A binder to this phage protein faces a mixed chemical problem. The site spans helices, strands and loops, where nonpolar side chains lie beside positively charged arginines and lysines. Covering it means displacing water without leaving buried charges unpaired.

Target sequence: MAKHITIKVPGKHPQTGELTTFELKGQRMDIDIGGQAVPFLIHGRGIGTSLTHIPSGYRIALLGGWLTARYAIPENKPSRATCAQMAIARLVAQYGSRHLLDRLNCKPVINEMADCAR

Starting nanobody (VHH) sequence: ELQLVESGGGLVQAGGSLTVSCAASGFIFRITSMGWSRQAPGKERELVAMINSGGSTDYADTVEGRFTISRDNAKNTLYLQMNSLKPEDTAMYYCVAWATPSPDEPFIIRDYWGQGTQVTVSG

Computed backbone of the complex, before any changes:
Amino acid sequence: MAKHITIKVPGKHPQTGELTTFELKGQRMDIDIGGQAVPFLIHGRGIGTSLTHIPSGYRIALLGGWLTARYAIPENKPSRATCAQMAIARLVAQYGSRHLLDRLNCKPVINEMADCAR
Amino acid sequence: ELQLVESGGGLVQAGGSLTVSCAASGFIFRITSMGWSRQAPGKERELVAMINSGGSTDYADTVEGRFTISRDNAKNTLYLQMNSLKPEDTAMYYCVAWATPSPDEPFIIRDYWGQGTQVTVSG
Repeated sequence: MAKHITIKVPGKHPQTGELTTFELKGQRMDIDIGGQAVPFLIHGRGIGTSLTHIPSGYRIALLGGWLTARYAIPENKPSRATCAQMAIARLVAQYGSRHLLDRLNCKPVINEMADCAR
Repeated sequence: ELQLVESGGGLVQAGGSLTVSCAASGFIFRITSMGWSRQAPGKERELVAMINSGGSTDYADTVEGRFTISRDNAKNTLYLQMNSLKPEDTAMYYCVAWATPSPDEPFIIRDYWGQGTQVTVSG
């Protein structure tokens, strides 16, 4: 089940350049990291498709472009959800589940999941 | 601190060519994925080209075959060569860097944008 939600993310105001927050709309996907279901947002289009950690609003992976566009047979190209799983698996392989969770959980919470929880 | 400065925009006739450039500083350019985004008045921003640290590129369908992204790691400069320009390519073109905000957070990626350079295609 794809759930489309809107979250806040940090960014720069396009007219002033001032640091602020923006709304992003995307597909919520919870991904297991070290036994914990961690909520992520798949957002953007085409080569700009990205994965953002919902509580903090920080982007942690680029899903489009060369990471997913290299398949010689286009029908074998993985789904957005599969790309998100692969991106997380790569980070876990590189840094370890415990370290990744610790760094994500240390971030200030900008999106309170209790307000969006079921 | 991270800075991205675009240049090279201007007015060009349809069918013409133009190169825009982005001078980058404040981060390790050679390991950073970079891109070009554009926004026309009243339209959503569109990411048109990407290049990773290894030089692999990807393009939006709307510009495939006409635009070429490239990078010069020695000069910390990103380029977008635009050929066969159409009036619908008229937009503010922004350099984008997907960089980490801190060496302590190597897996967090923030998008950093320049102020843009205007490209106007007439005819």

Residues are numbered sequentially along each chain, not by an antibody scheme. Every structure and binding effect described here is computed, not measured.

At the start, the binder's CDR3 loop lies against a target strand and the neighboring helices, while CDR1, CDR2 and the framework add contacts around target I47 and W66. Each variant is made from the best design so far.

## Variant 1: R30S/P101G

Q: What happens with R30S/P101G, in CDR1 and CDR3?

A: Predicted affinity is about the same. Neither position touches the target steadily, before or after, which may explain the tolerance. Binder I108 loses contact with target K107 at no evident cost. The starting design stays.

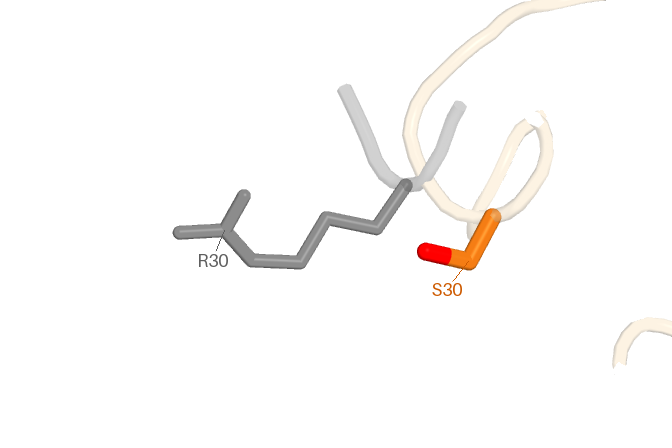
Close-up of R30S, with the old side chain gray and the new one orange; target residues, blue in close-ups, are too distant to appear here. Here and below, any dashes link polar atoms that lie close in one sampled model; the text follows the consensus of the predictions, so the two can differ.

## Variant 2: F107Q

Q: How does F107Q, an amide for an aromatic ring in CDR3, fare?

A: Predicted affinity falls. Binder F107 nestles among target L91, Y95, L100 and R103, a largely nonpolar pocket that probably suits glutamine poorly. The variant cannot be placed reliably on the target, so its contacts are unknown.

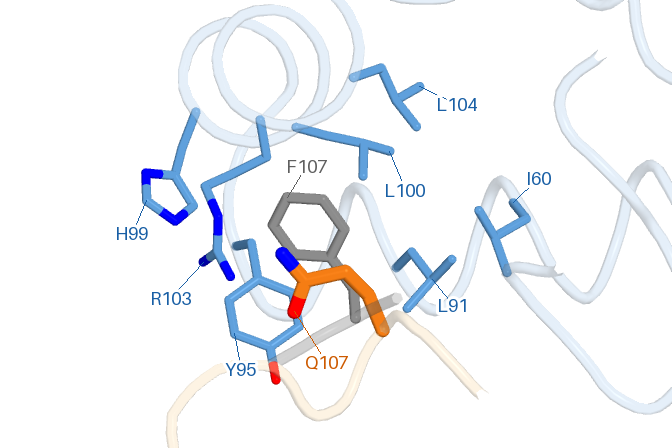
F107Q beside target residues including L91, Y95, L100 and R103.

## Variant 3: M50D/F107K

Q: What follows when M50D/F107K adds charges to CDR2 and CDR3?

A: Predicted affinity is lower, and the binding geometry is uncertain. Binder M50 originally rests against target I47, L62 and W66, so both mutations put charge where nonpolar groups meet. Either or both could be responsible.

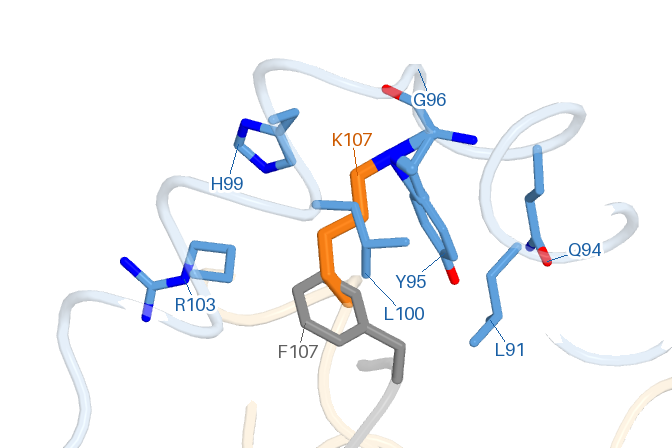
F107K with nearby target residues, among them L91, Y95, L100 and R103.

## Variant 4: D58S

Q: What does removing a CDR2 charge with D58S do?

A: Predicted affinity hardly moves. Serine keeps the contact with target I47 but not G65, and binder E44 loses its salt bridge to target R45. Neither lost contact seems essential. The mutation is not kept.

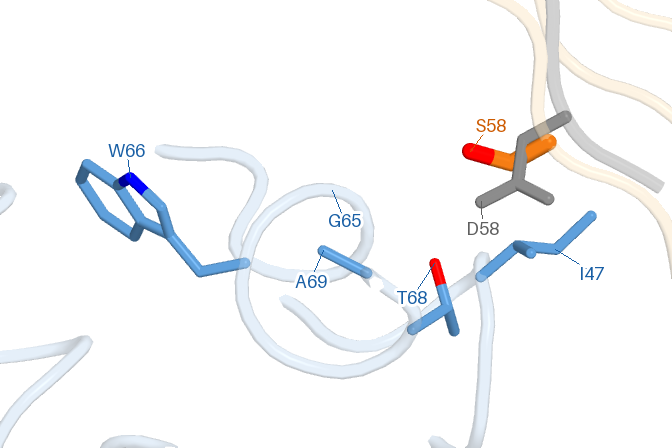
D58S near target I47, G65, W66, T68 and A69.

## Variant 5: E105D

Q: What comes of shortening a CDR3 acid with E105D?

A: Predicted affinity rises, and E105D is carried forward. Aspartate keeps the salt bridges to target R103 and K107, although both it and binder I108 now lack packing against K107. A shorter side chain may give up less flexibility on binding, but the contacts alone do not explain the gain.

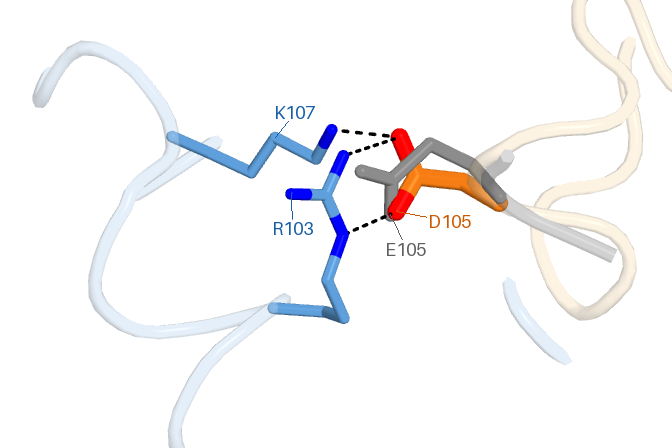
E105D with target R103 and K107.

## Variant 6: F107V

Q: How does a small, branched side chain fare in F107V?

A: Predicted affinity is lower. In the best design so far, binder F107 also reaches target L104. Valine retains target Y95, L100 and R103 and picks up I60, but loses L91 and L104, suggesting that it underfills the pocket.

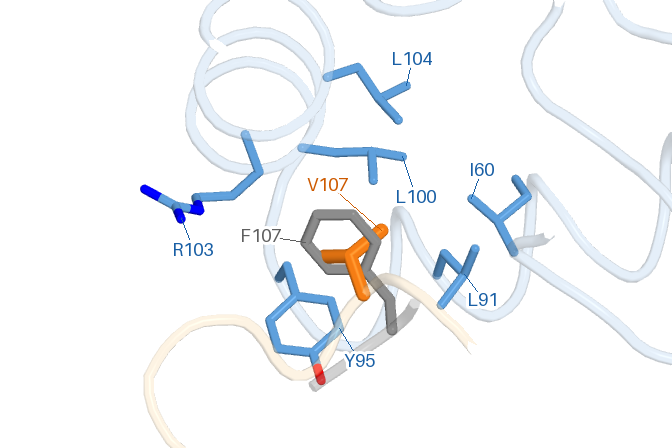
F107V among target I60, L91, Y95, L100, R103 and L104.

## Variant 7: T32I

Q: What is the effect of T32I, which removes a hydroxyl from CDR1?

A: Predicted affinity is far higher, and T32I joins E105D. Threonine has no lasting target contact, and isoleucine only grazes target L62. Extra nonpolar cover or a better-supported loop might help, though so light a touch does not account for so large a gain.

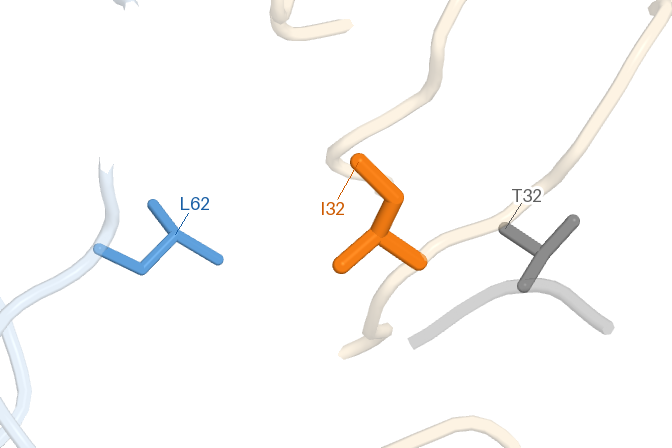
T32I beside target L62.

## Variant 8: I28T

Q: What about the opposite exchange, I28T, earlier in CDR1?

A: Predicted affinity is essentially unchanged. Neither side chain engages the target consistently, so polarity here seems to matter little. The binder keeps I28.

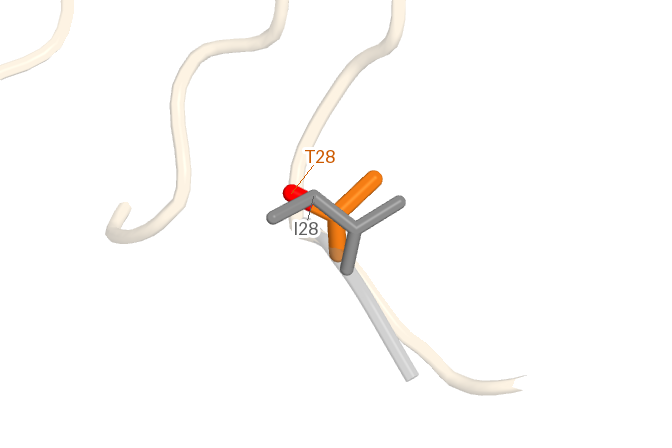
I28T, with no target residue near enough to draw.

## Variant 9: S33F

Q: What happens when S33F places a ring in CDR1?

A: Predicted affinity falls sharply. Binder S33 now just brushes target L62, whereas phenylalanine packs against it. That added contact leaves the loss unexplained, although the ring may crowd neighboring binder residues.

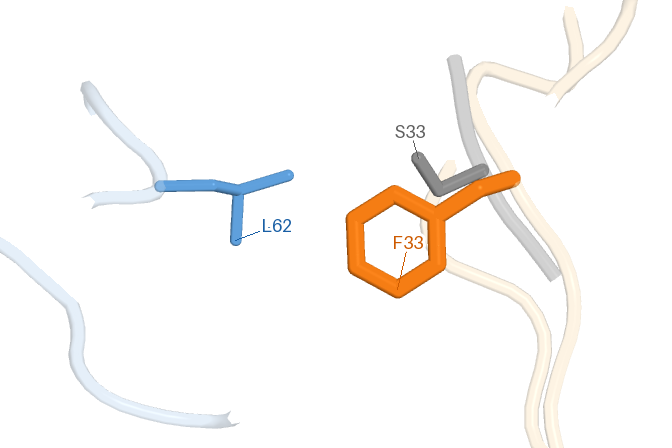
S33F next to target L62.

## Variant 10: I109W

Q: How does enlarging a CDR3 side chain with I109W turn out?

A: Predicted affinity is much lower. Binder I109 forms a backbone-to-backbone hydrogen bond with target R59 and lies along R59, I60 and A61. Tryptophan keeps these contacts and adds target L62, but binder D58 loses target I47. The bulk may disturb the fit elsewhere.

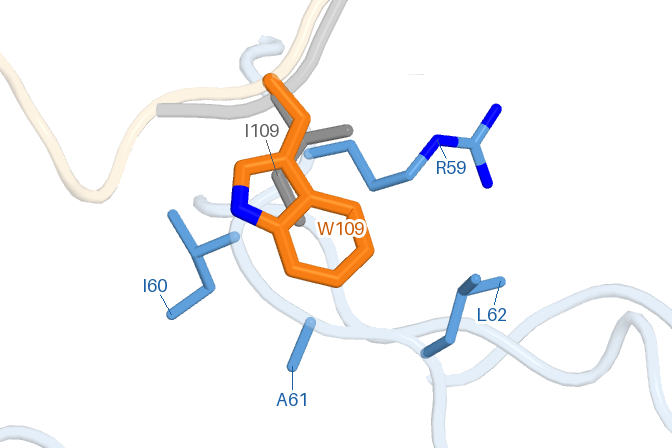
I109W along target R59, I60, A61 and L62.

## Variant 11: F107L

Q: What does trading aromatic for aliphatic in F107L do?

A: Predicted affinity falls. Leucine touches the same pocket residues as phenylalanine, but binder P106 moves from target Y95 to R103, and binder D105 loses its salt bridge to R103. The flat ring may help position the surrounding loop.

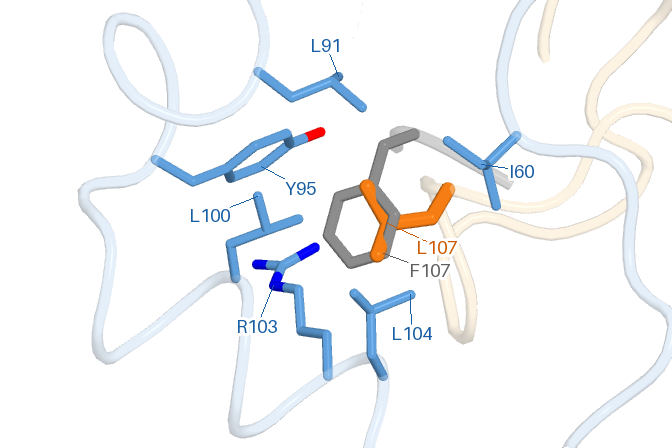
F107L amid target I60, L91, Y95, L100, R103 and L104.

## Variant 12: I109G

Q: What follows when I109G removes a side chain?

A: Predicted affinity falls steeply. Glycine holds neither the packing on the target strand nor the backbone hydrogen bond to R59, and binder F107 loses target L91. Isoleucine probably steadies the backbone for pairing with the strand.

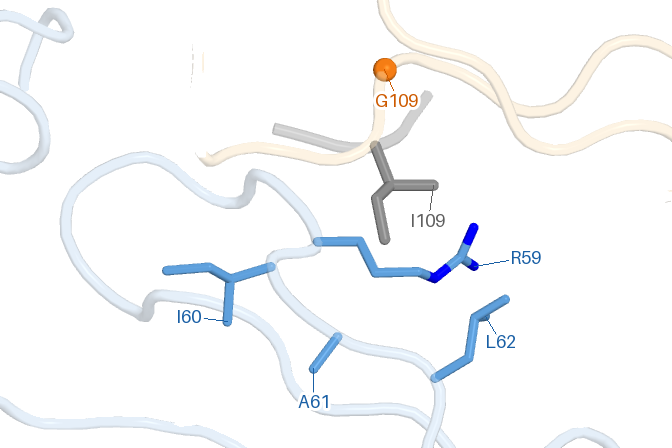
I109G by target R59, I60, A61 and L62.

## Variant 13: F107H

Q: How does a different ring fare in F107H?

A: Predicted affinity is lower. Histidine keeps target L91, L100, R103 and L104 but loses Y95. Its smaller, more polar ring is probably a poorer match for this leucine-lined pocket.

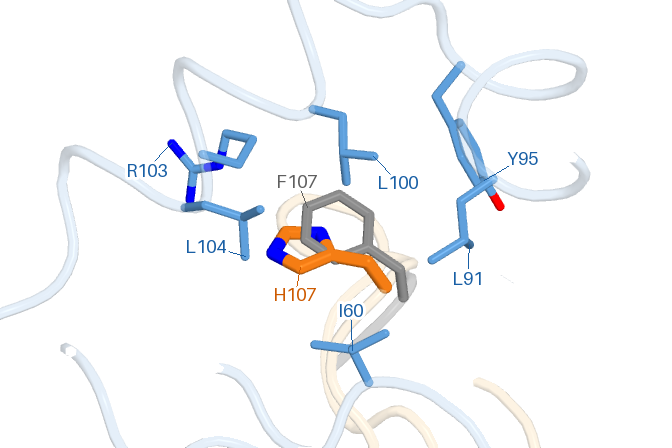
F107H with target I60, L91, Y95, L100, R103 and L104.

## Variant 14: I109H

Q: What does histidine do further along CDR3, in I109H?

A: Predicted affinity is far lower. The backbone hydrogen bond and packing with target R59 and A61 survive, but contact with target I60 goes. Backbone pairing evidently needs a well-fitting nonpolar side chain alongside it.

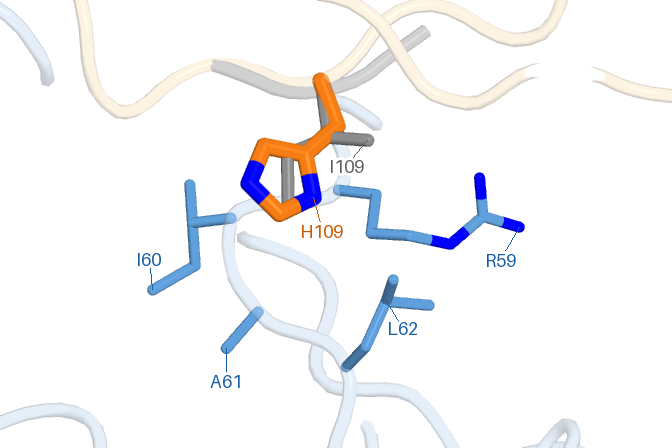
I109H beside target R59, I60, A61 and L62.

## Variant 15: W98F

Q: What results from W98F, a smaller aromatic in CDR3?

A: There is a large fall in predicted affinity. Binder W98 touches target R59 and L62 at this stage, while phenylalanine reaches only L62. The larger indole may fill space or support CDR3 in a way that a single ring cannot.

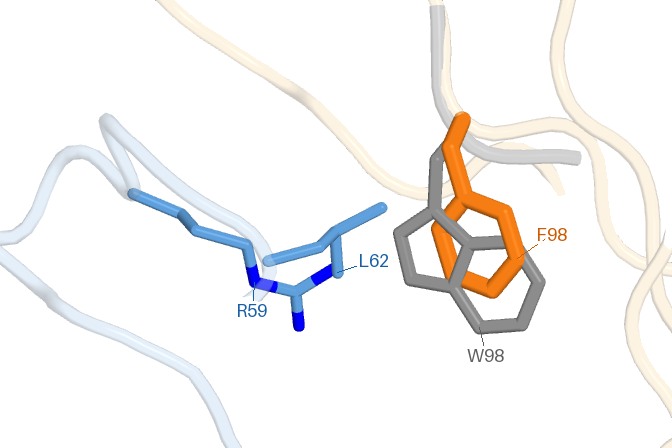
W98F with target R59 and L62.

## Variant 16: D58R/S102D

Q: What happens when D58R/S102D reverses a CDR2 charge and adds an acid to CDR3?

A: Predicted affinity is higher, and both mutations are kept. Beforehand, binder D58 touches target I47 and hydrogen-bonds to T68. Arginine instead hydrogen-bonds to the backbone of target G65 and lies against G65, T68 and A69. Binder position 102 has no stable contact either way. Arginine's reach is a plausible cause, but neither mutation is tested alone.

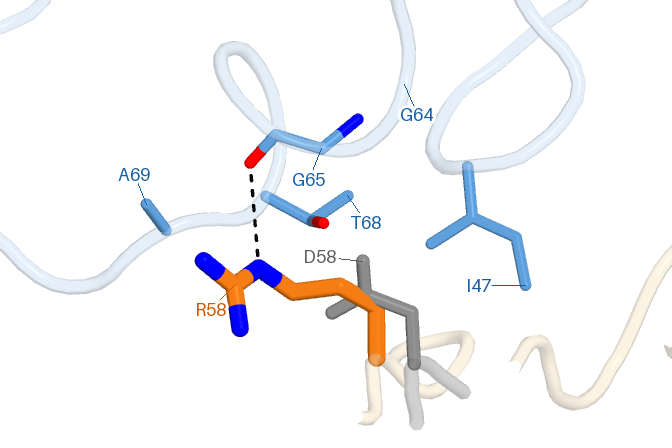
D58R near target I47, G64, G65, T68 and A69.

## Variant 17: W98S/D111W

Q: How does relocating a tryptophan within CDR3, through W98S/D111W, turn out?

A: Predicted affinity falls a long way. Serine gives up the packing of binder W98 on target L62, while W111 forfeits the salt bridge to target R59 and only skims L62. The binder also shifts, and its F107 loses target L91. The effects of the two mutations cannot be separated.

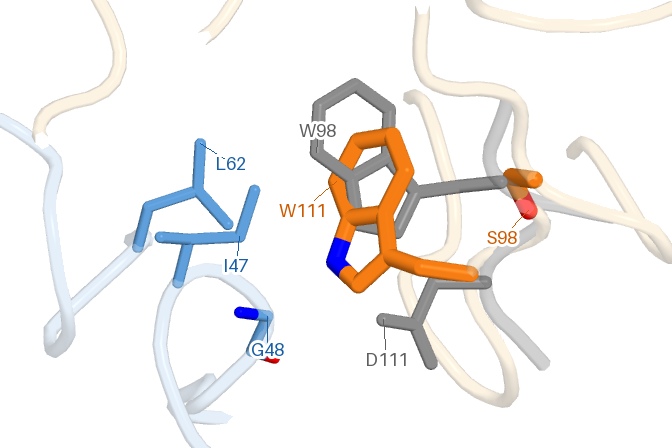
W98S/D111W near target I47, G48 and L62, with the old binder overlaid on the new pose.

## Variant 18: W98F

Q: What does W98F do with D58R/S102D now present?

A: Predicted affinity is again much lower. Both rings touch target L62, binder D105 gains packing on target R103 and K107, and binder R110 no longer sits near the like charge of target K12. These changes do not explain the loss, which may reflect a structural role for tryptophan.

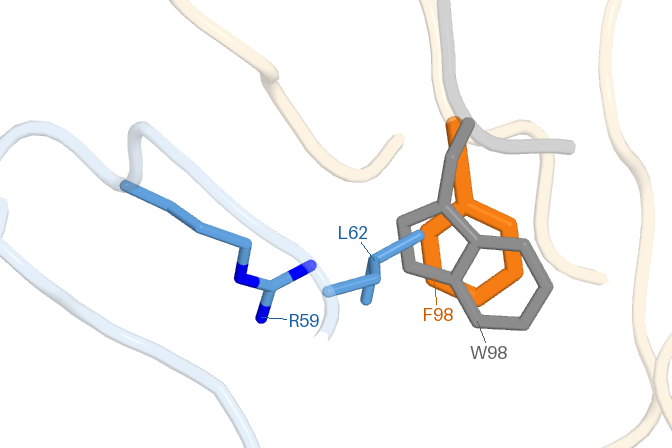
W98F in this background, beside target R59 and L62.

## The resulting design

The best design overall is variant 16, carrying T32I/D58R/S102D/E105D. Its predicted affinity is far higher than that of the start, and its interface is modelled with confidence.

Final sequence: ELQLVESGGGLVQAGGSLTVSCAASGFIFRIISMGWSRQAPGKERELVAMINSGGSTRYADTVEGRFTISRDNAKNTLYLQMNSLKPEDTAMYYCVAWATPDPDDPFIIRDYWGQGTQVTVSG

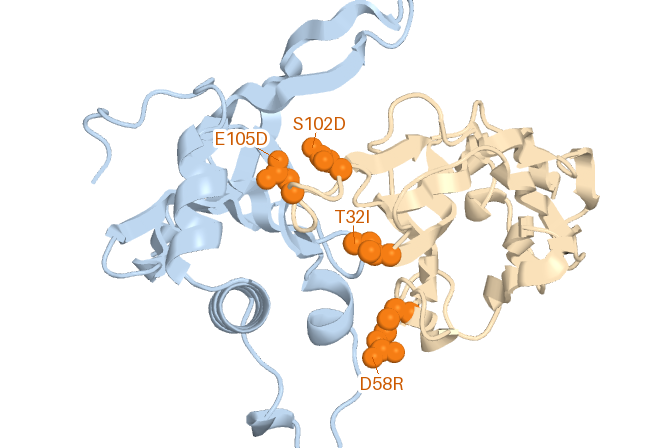
The final complex, with the target pale blue, the binder pale orange and the mutated side chains as orange spheres.

## What this target wants

The predictions favor an interface carried by CDR3. Binder F107 fills the pocket of target L91, Y95, L100, R103 and L104, outperforming the smaller or more polar replacements tried. Binder I109 supplies a branched, nonpolar side chain where the backbone pairs with target R59, and binder W98 sets a large aromatic against target L62. Acids at binder 105 and 111 meet the target's R103, K107 and R59, with aspartate preferred to glutamate at 105.

Outside CDR3, the predictions favor isoleucine at binder 32 and, in combination with D102, arginine at 58. They argue against a bulky ring at 33, a smaller side chain at 98, polarity at 107, and either glycine or a ring at 109, even where a replacement adds contacts.